# Minibinder design against the ribonuclease P protein component

The target is the ribonuclease P protein component from Actinomycetota.

Target sequence: MIGRLGTRGDFDALRRHGQRARSGPLQLQFLASVSTPRSTRVGYAIGRSVGNAVIRNRTRRRLRSIMTDLSSSESLLPCGDYLIRVQPAASQATFTELKDWTQTMLSDLKARS

Starting minibinder: MDRFERYYDRFSDKYGERAKRILRERGVTDEDEIESIIAFAILGGAAEAEEDGSEDWDFEAALNA

Predicted starting complex, target first:
């Protein structure tokens, strides 16, 4: 189950200590969960430069669906805090492109850990 | 939509260019780092306002943190 980032401290820790990856118009910061019970929380940063509200909401929903599908396995989506930042070109992407970029970023994070 | 996502949605363009200028004047030149700092300032500020029950928070002070 994917939760939501909630506190100033959560964001501060992610900023200071998180690993970074990027693929296409997507950027990802990730900080692994060391607490028990382990949890996964995801935030989506999609600004108005990406498009109007309809476009931003669609982009957010597609990314959320991708992350939810991956969360079925800790080997696919390690437990921890994620922030996905989205650049304007993502509004023109297909679902498959978003999925591929997301998986590429996750693979890059795993290769470094 | 999550409240933090609404905050980012609302404020990323409002403060983005000014915040970039401030960060560049302070010597931060990596564009990915600049964008990361701005995003976390907006999201962290929103989280702090919620924890304090405040509607107001100081974006420039958050950039300095």

All structures here are computed models of target and binder, and the binding outcomes are predictions drawn from them, not measurements.

## 1. p.Glu5Asp/p.Gly45Ala

Binder Glu5, in helix 1, forms salt bridges with target Arg60 and Arg64, while Gly45, in helix 2, grazes target Arg8. Grafting these changes onto the starting design improves its predicted grip, and the mutant becomes the baseline.

The shorter Asp5 keeps its bridges, and binder Tyr8 gains a hydrogen bond to the target's Ile46 backbone. Ala45 makes no lasting contact but may stabilize its helix.

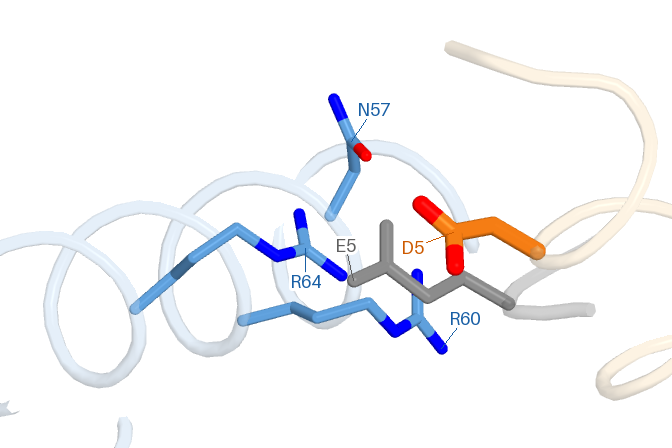
p.Glu5Asp by target Asn57, Arg60 and Arg64, with the old binder overlaid on the new pose (old side chain gray, new orange, target blue). Each close-up shows one of several predicted models, with close polar atoms joined by dashes; the description keeps to bonds found in a majority of the models.

## 2. p.Asp9Ser/p.Glu33Met/p.Phe40Arg/p.Leu43Phe

Binder Asp9 pairs with target Arg56 and Arg60, and Glu33 with target Arg15 and Arg20. In helix 2, Phe40 rests against target Phe11, Leu14, Arg15 and Leu83, and Leu43 against Phe11. The mutant is worth a look, because it severely impairs predicted binding. The baseline stays.

No reliable pose emerges. Removing acids and pushing a positive charge into a hydrophobic patch probably both hurt.

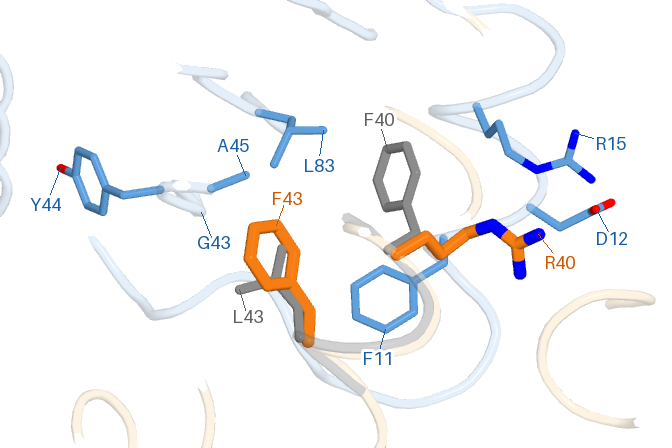
p.Leu43Phe and p.Phe40Arg overlaid on the earlier pose, near target Phe11, Arg15 and Leu83.

## 3. p.Met1His/p.Asp5Ala/p.Asp13Ser/p.Phe40Tyr

Binder Met1 touches target Asn57, Asp5 pairs with target Arg60 and Arg64, Asp13 pairs with target Arg56, and Phe40 covers the target's Phe11 patch. Following these changes, predicted binding is sharply reduced, and the baseline is kept.

The model cannot place this binder with confidence. Lost acids or a buried tyrosine hydroxyl could be responsible.

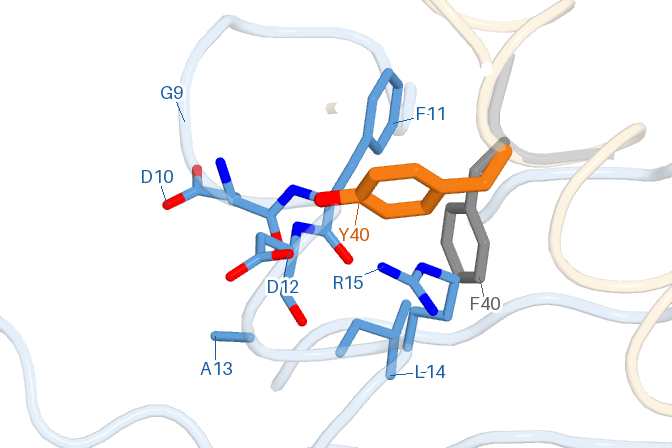
p.Phe40Tyr overlaid on the earlier pose, near target Phe11, Leu14 and Arg15.

## 4. p.Gly16Ser/p.Glu17Asp/p.Ser36Asp/p.Ser54Asn

Binder Ser36, in helix 2, hydrogen-bonds to target Gln29, and Glu17, in helix 1, brushes target Arg48. Gly16 and the loop residue Ser54 have no stable partner. Adding these changes strengthens the modeled grip, making this mutant the baseline.

Asp36 forms salt bridges with target Arg15, Arg20 and Arg85, while binder Glu33 loses its own. Asp17 pairs with target Arg48, which Ser16 only skims, and Asn54 stays free. Acids placed beside arginines likely explain the gain, though no change is tested alone.

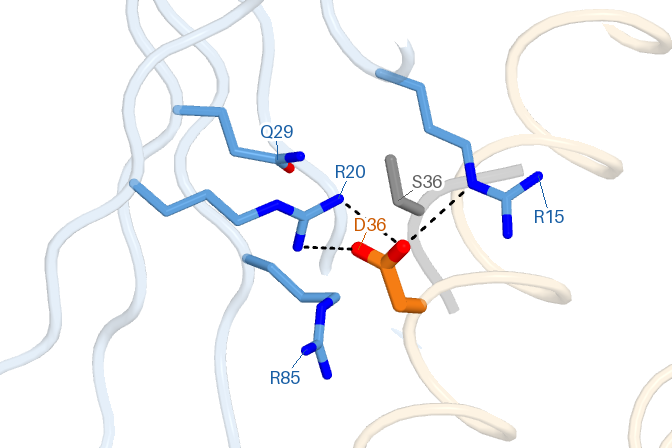
p.Ser36Asp with target Arg15, Arg20, Gln29 and Arg85.

## 5. p.Asp5Asn/p.Tyr8His/p.Asp13His/p.Gly44Ile

Binder Asp5 and Asp13 pair with target Arg60, Arg64 and Arg56. Tyr8 lies on target Ala45 and Ile46, and Gly44 grazes target Arg8 and Phe11. This combination deserves a look, because it greatly weakens computed binding. The baseline stands.

There is no dependable pose to inspect. Helix 1 gives up negative charge, and isoleucine may not fit where glycine did.

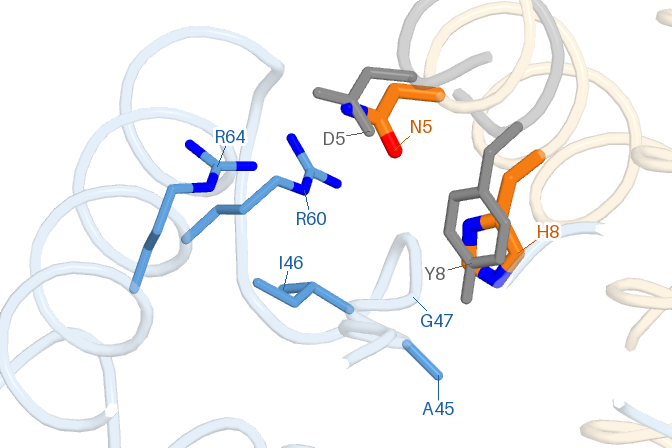
p.Tyr8His and p.Asp5Asn with target Ala45, Ile46, Arg60 and Arg64.

## 6. p.Ser12Gly/p.Asp32Ile/p.Gly44Phe/p.Glu48Arg

Binder Ser12 hydrogen-bonds to the target's Arg48 backbone. Asp32 pairs with target Arg22 and Arg85, Glu48 pairs with target Arg8, and Gly44 sits close to target Arg8 and Phe11. After these changes, expected binding falls steeply, so none is kept.

The placement is uncertain. Plausible causes are the missing acids, a new arginine facing target Arg8, and bulk at binder position 44.

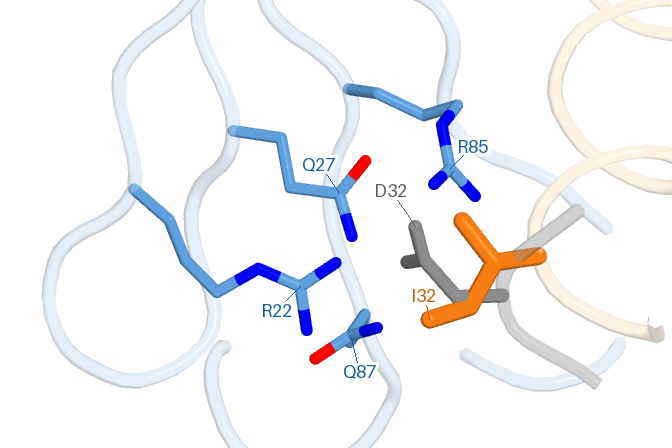
p.Asp32Ile with target Arg22, Gln27 and Arg85.

## 7. p.Ser12Asn/p.Glu48Asp

Binder Ser12 bonds to the target's Arg48 backbone, and Glu48, in helix 2, pairs with target Arg8. Grafting both changes onto the baseline loosens its predicted grip, and the mutant is dropped.

The binder docks differently, with Asp48 pairing with target Arg48 and Asn12 just reaching target Arg8. The loss may reflect this rearrangement more than a poor local fit of either side chain.

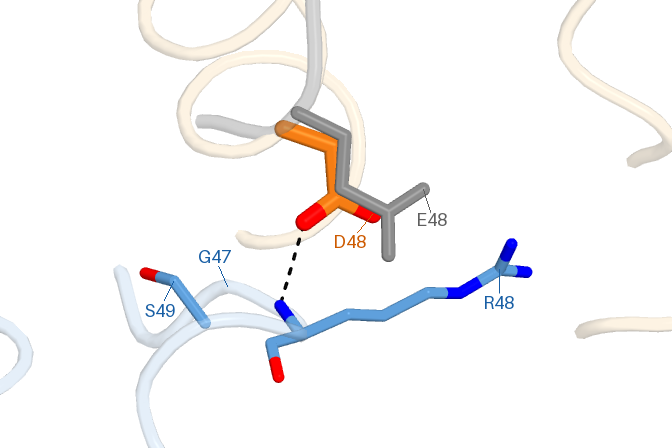
p.Glu48Asp by target Gly47, Arg48 and Ser49, with the old binder overlaid on the new pose.

## 8. p.Met1Tyr/p.Leu43Arg

Binder Met1 only skims target Asn57 and Arg60, whereas Leu43 nestles against target Phe11 and Leu83. The pair merits attention, because it badly impairs modeled binding. The baseline is unchanged.

No trustworthy pose results. Arg43 is the likelier cause, since it brings charge to a nonpolar contact on an already basic target.

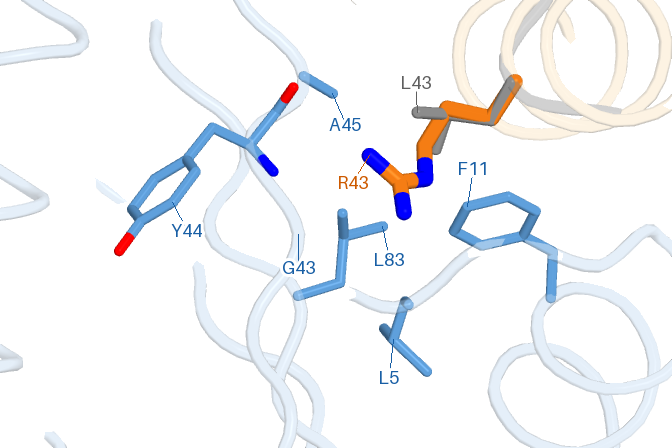
p.Leu43Arg overlaid on the earlier pose, near target Phe11, Ala45 and Leu83.

## 9. p.Asp5Trp/p.Gly44Leu

Binder Asp5 bridges to target Arg60 and Arg64, and Gly44 lies beside target Arg8 and Phe11. Following these changes, predicted binding is greatly reduced, and the baseline holds.

The model settles on no convincing pose. Tryptophan cannot replace the salt bridges, and leucine may crowd the spot where helix 2 approaches the target.

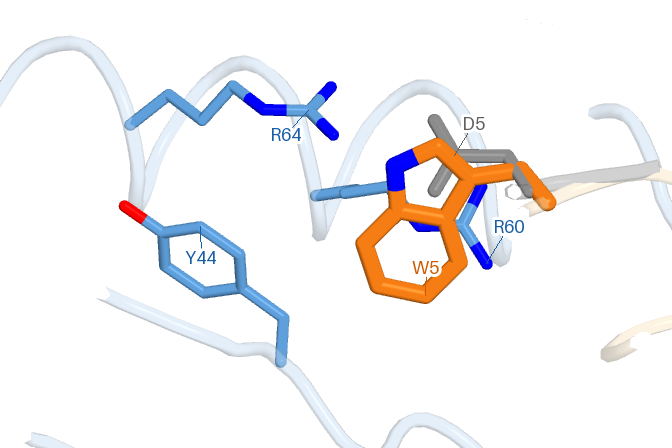
p.Asp5Trp overlaid on the earlier pose, near target Tyr44, Arg60 and Arg64.

## 10. p.Arg18Glu/p.Lys20Val/p.Ala39Ile/p.Glu48Asp

Binder Arg18 and Lys20, in helix 1, make no lasting contact. Ala39, in helix 2, brushes target Ala45 and Arg85, and Glu48 pairs with target Arg8. Grafting this set onto the baseline tightens its predicted grip, and the mutant takes over as baseline.

Ile39 leans on target Arg85, which also gains a salt bridge from binder Glu35. Asp48 keeps the bridge to target Arg8 this time, and the binder's Gly44 backbone bonds to that arginine too. Glu18 and Val20 remain out of contact, but the more negative net charge may suit this basic target.

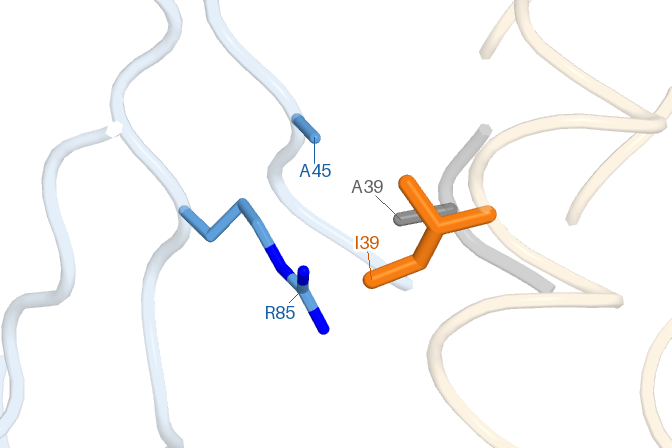
p.Ala39Ile with target Ala45 and Arg85.

## 11. p.Ser12Asn/p.Glu51Arg

Binder Ser12 now only grazes target Gly47 and Arg48, and Glu51 has no regular partner. The mutant is worth a look, because it improves computed binding. It becomes the baseline.

Asn12 hydrogen-bonds to the target's Ile46 backbone, while Arg51 stays free, so the longer amide is the likelier contributor. Asn12 and Asp48 fared worse together in mutant 7, which suggests their effect depends on the surrounding sequence.

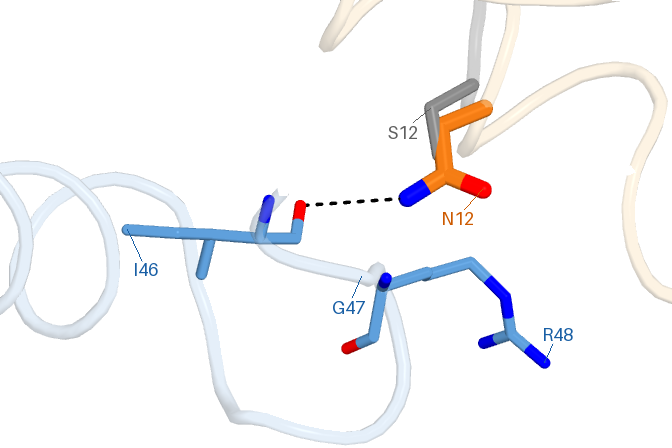
p.Ser12Asn with target Ile46, Gly47 and Arg48.

## 12. p.Met1Asn/p.Phe4Trp/p.Ser16Glu/p.Asp36Gln

Binder Met1 skims target Asn57 and Arg60, Phe4 touches target Phe11, and Ser16 brushes target Arg48. Asp36 pairs with target Arg15, Arg20 and Arg85. With these changes, expected binding is much reduced, and the baseline stays.

Asn1 is free, Trp4 still meets target Phe11, and Glu16 gains a bridge to target Arg48. Gln36, however, offers only hydrogen bonds to target Arg20 and Arg85, and binder Asn12 and Asp32 lose their partners. Neutralizing position 36 probably costs more than Glu16 adds.

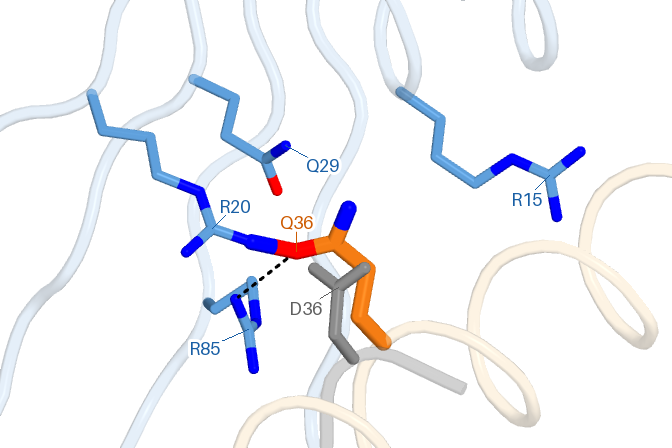
p.Asp36Gln with target Arg15, Arg20, Gln29 and Arg85.

## 13. p.Phe40Leu/p.Glu50Asp

Binder Phe40 contacts target Phe11, Arg15, Gln29 and Leu83, and Glu50 pairs with target Arg4. Adding both changes greatly loosens the modeled grip, so neither is carried forward.

Asp50 keeps its bridge, but Leu40 no longer reaches target Gln29 or Leu83. The pose shifts, taking binder Phe4 off target Phe11 and binder Tyr8 off target Ala45. Leucine seems to underfill the site.

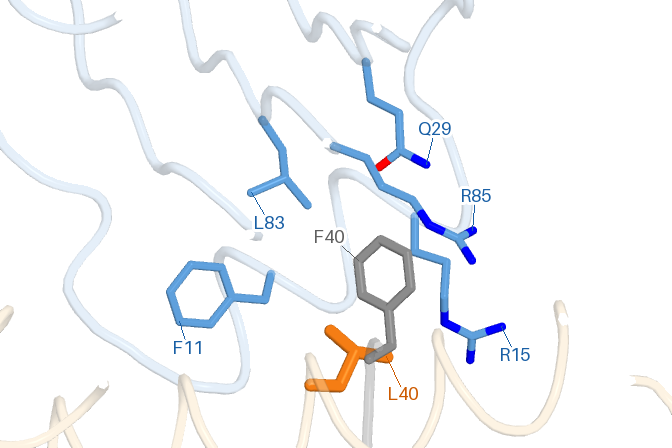
p.Phe40Leu with target Phe11, Arg15, Gln29 and Leu83.

## 14. p.Met1Ser/p.Asp5Trp/p.Asp13Gln/p.Ile37Asp

Binder Asp5 pairs with target Arg60 and Arg64, and Asp13 with target Arg56. Met1 grazes target Asn57 and Arg60, and Ile37 grazes target Arg15. This set deserves a look, because it strongly impairs predicted binding. The baseline remains.

In a different pose, Trp5 occupies the target patch around Phe11 and Leu83 that binder Phe40 normally covers. Ser1 and Gln13 find no partner, and Asp37 brushes target Arg60. Without these acids, helix 1 apparently loses its anchoring.

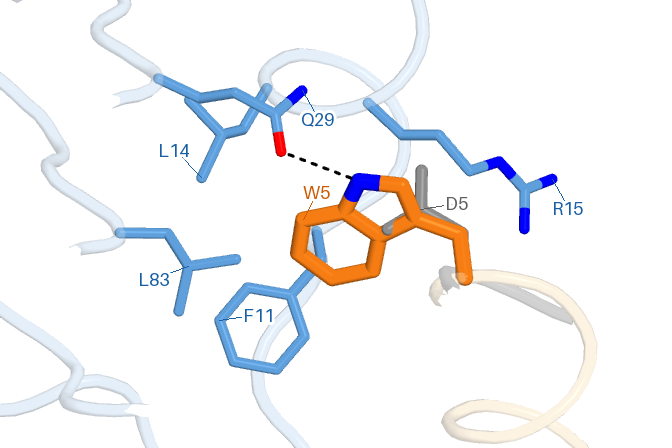
p.Asp5Trp by target Phe11, Leu14, Arg15, Gln29 and Leu83, with the old binder overlaid on the new pose.

## 15. p.Met1Ile/p.Tyr8Trp/p.Asp13Ser/p.Glu50Gln

Binder Met1 skims target Asn57 and Arg60, and Tyr8 rests on target Ala45. Asp13 and Glu50 pair with target Arg56 and Arg4, respectively. Following these changes, computed binding is reduced, and the baseline is retained.

Ile1 makes little contact. Trp8 adds packing and a backbone hydrogen bond at target Ile46, while binder Asn12 loses its bond there. Ser13 and Gln50 form no salt bridges, which likely outweighs any benefit from the larger ring.

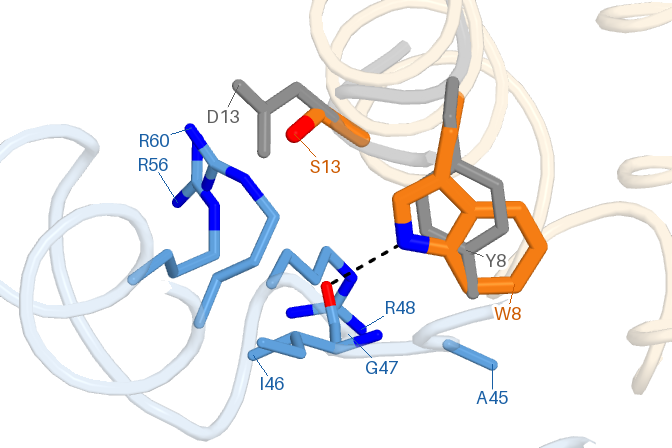
p.Tyr8Trp and p.Asp13Ser with target Ala45, Ile46, Arg48 and Arg56.

## 16. p.Tyr8Ile/p.Glu35Asp

Binder Tyr8 lies against target Ala45, and Glu35, in helix 2, pairs with target Arg85. Grafting these changes onto the baseline weakens its predicted grip considerably, and the mutant is discarded.

Ile8 merely brushes target Arg60, and Asp35 hydrogen-bonds to target Ser49 instead. Binder Asp32, Asp36 and Ile39 also lose contacts. The ring, glutamate's longer reach, or both may be needed to seat the helices.

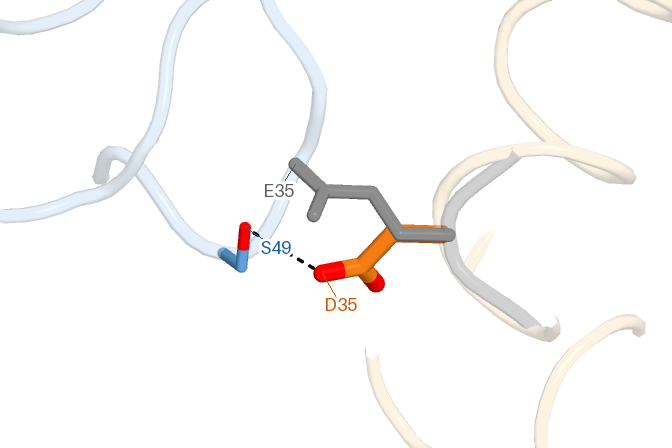
p.Glu35Asp by target Ser49, with the old binder overlaid on the new pose.

## 17. p.Ser16Asp/p.Phe40Leu

Binder Ser16 grazes target Arg48, and Phe40 contacts target Phe11, Arg15, Gln29 and Leu83. The pair merits attention, because it sharply impairs modeled binding. The baseline stands.

Asp16 merely takes over the bridge to target Arg48 from binder Asp17, and Leu40 retains only target Arg15. Binder Phe4 and Tyr8 slip as in mutant 13, pointing to p.Phe40Leu as the shared cause.

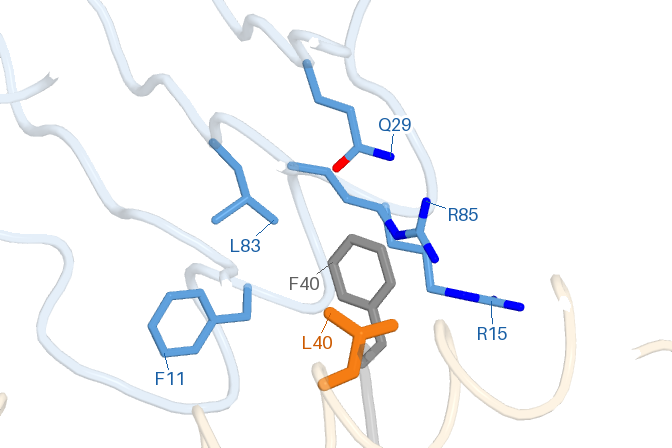
p.Phe40Leu with target Phe11, Arg15, Gln29 and Leu83.

## Final design and what the target wants

The best design is mutant 11, which also carries the changes from mutants 1, 4 and 10. It is predicted to bind far better than the starting design, with a confidently modeled interface.

Final sequence: MDRFDRYYDRFNDKYSDEAVRILRERGVTDEDEIEDIIIFAILGAAADAERDGNEDWDFEAALNA

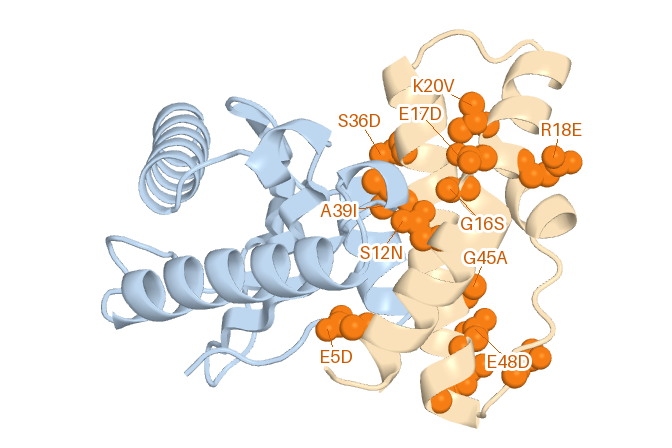
The final complex, with the target pale blue, the binder pale orange and side chains that differ from the start as orange spheres.

The predictions favor a hydrophobic center surrounded by acids. Binder Phe40 and Leu43 cover target Phe11 and Leu83, supported by binder Phe4 and Ile39. Position 40 appears to need phenylalanine, position 8 a large aromatic ring against target Ala45, and position 44 the small size of glycine. At position 12, asparagine reaches the target's Ile46 backbone.

The acids meet the target's arginines. On helix 1, Asp5, Asp9 and Asp13 face target Arg56, Arg60 and Arg64, and Asp17 faces target Arg48. On helix 2, Asp32, Glu35 and Asp36 serve target Arg15, Arg20, Arg22 and Arg85, while Asp48 and Glu50 hold target Arg8 and Arg4.

The models disfavor neutralizing these acids, putting arginine in the hydrophobic center, shrinking the rings at positions 8 and 40, and adding bulk at position 44. Because every mutant combines changes, each single-position preference remains an inference.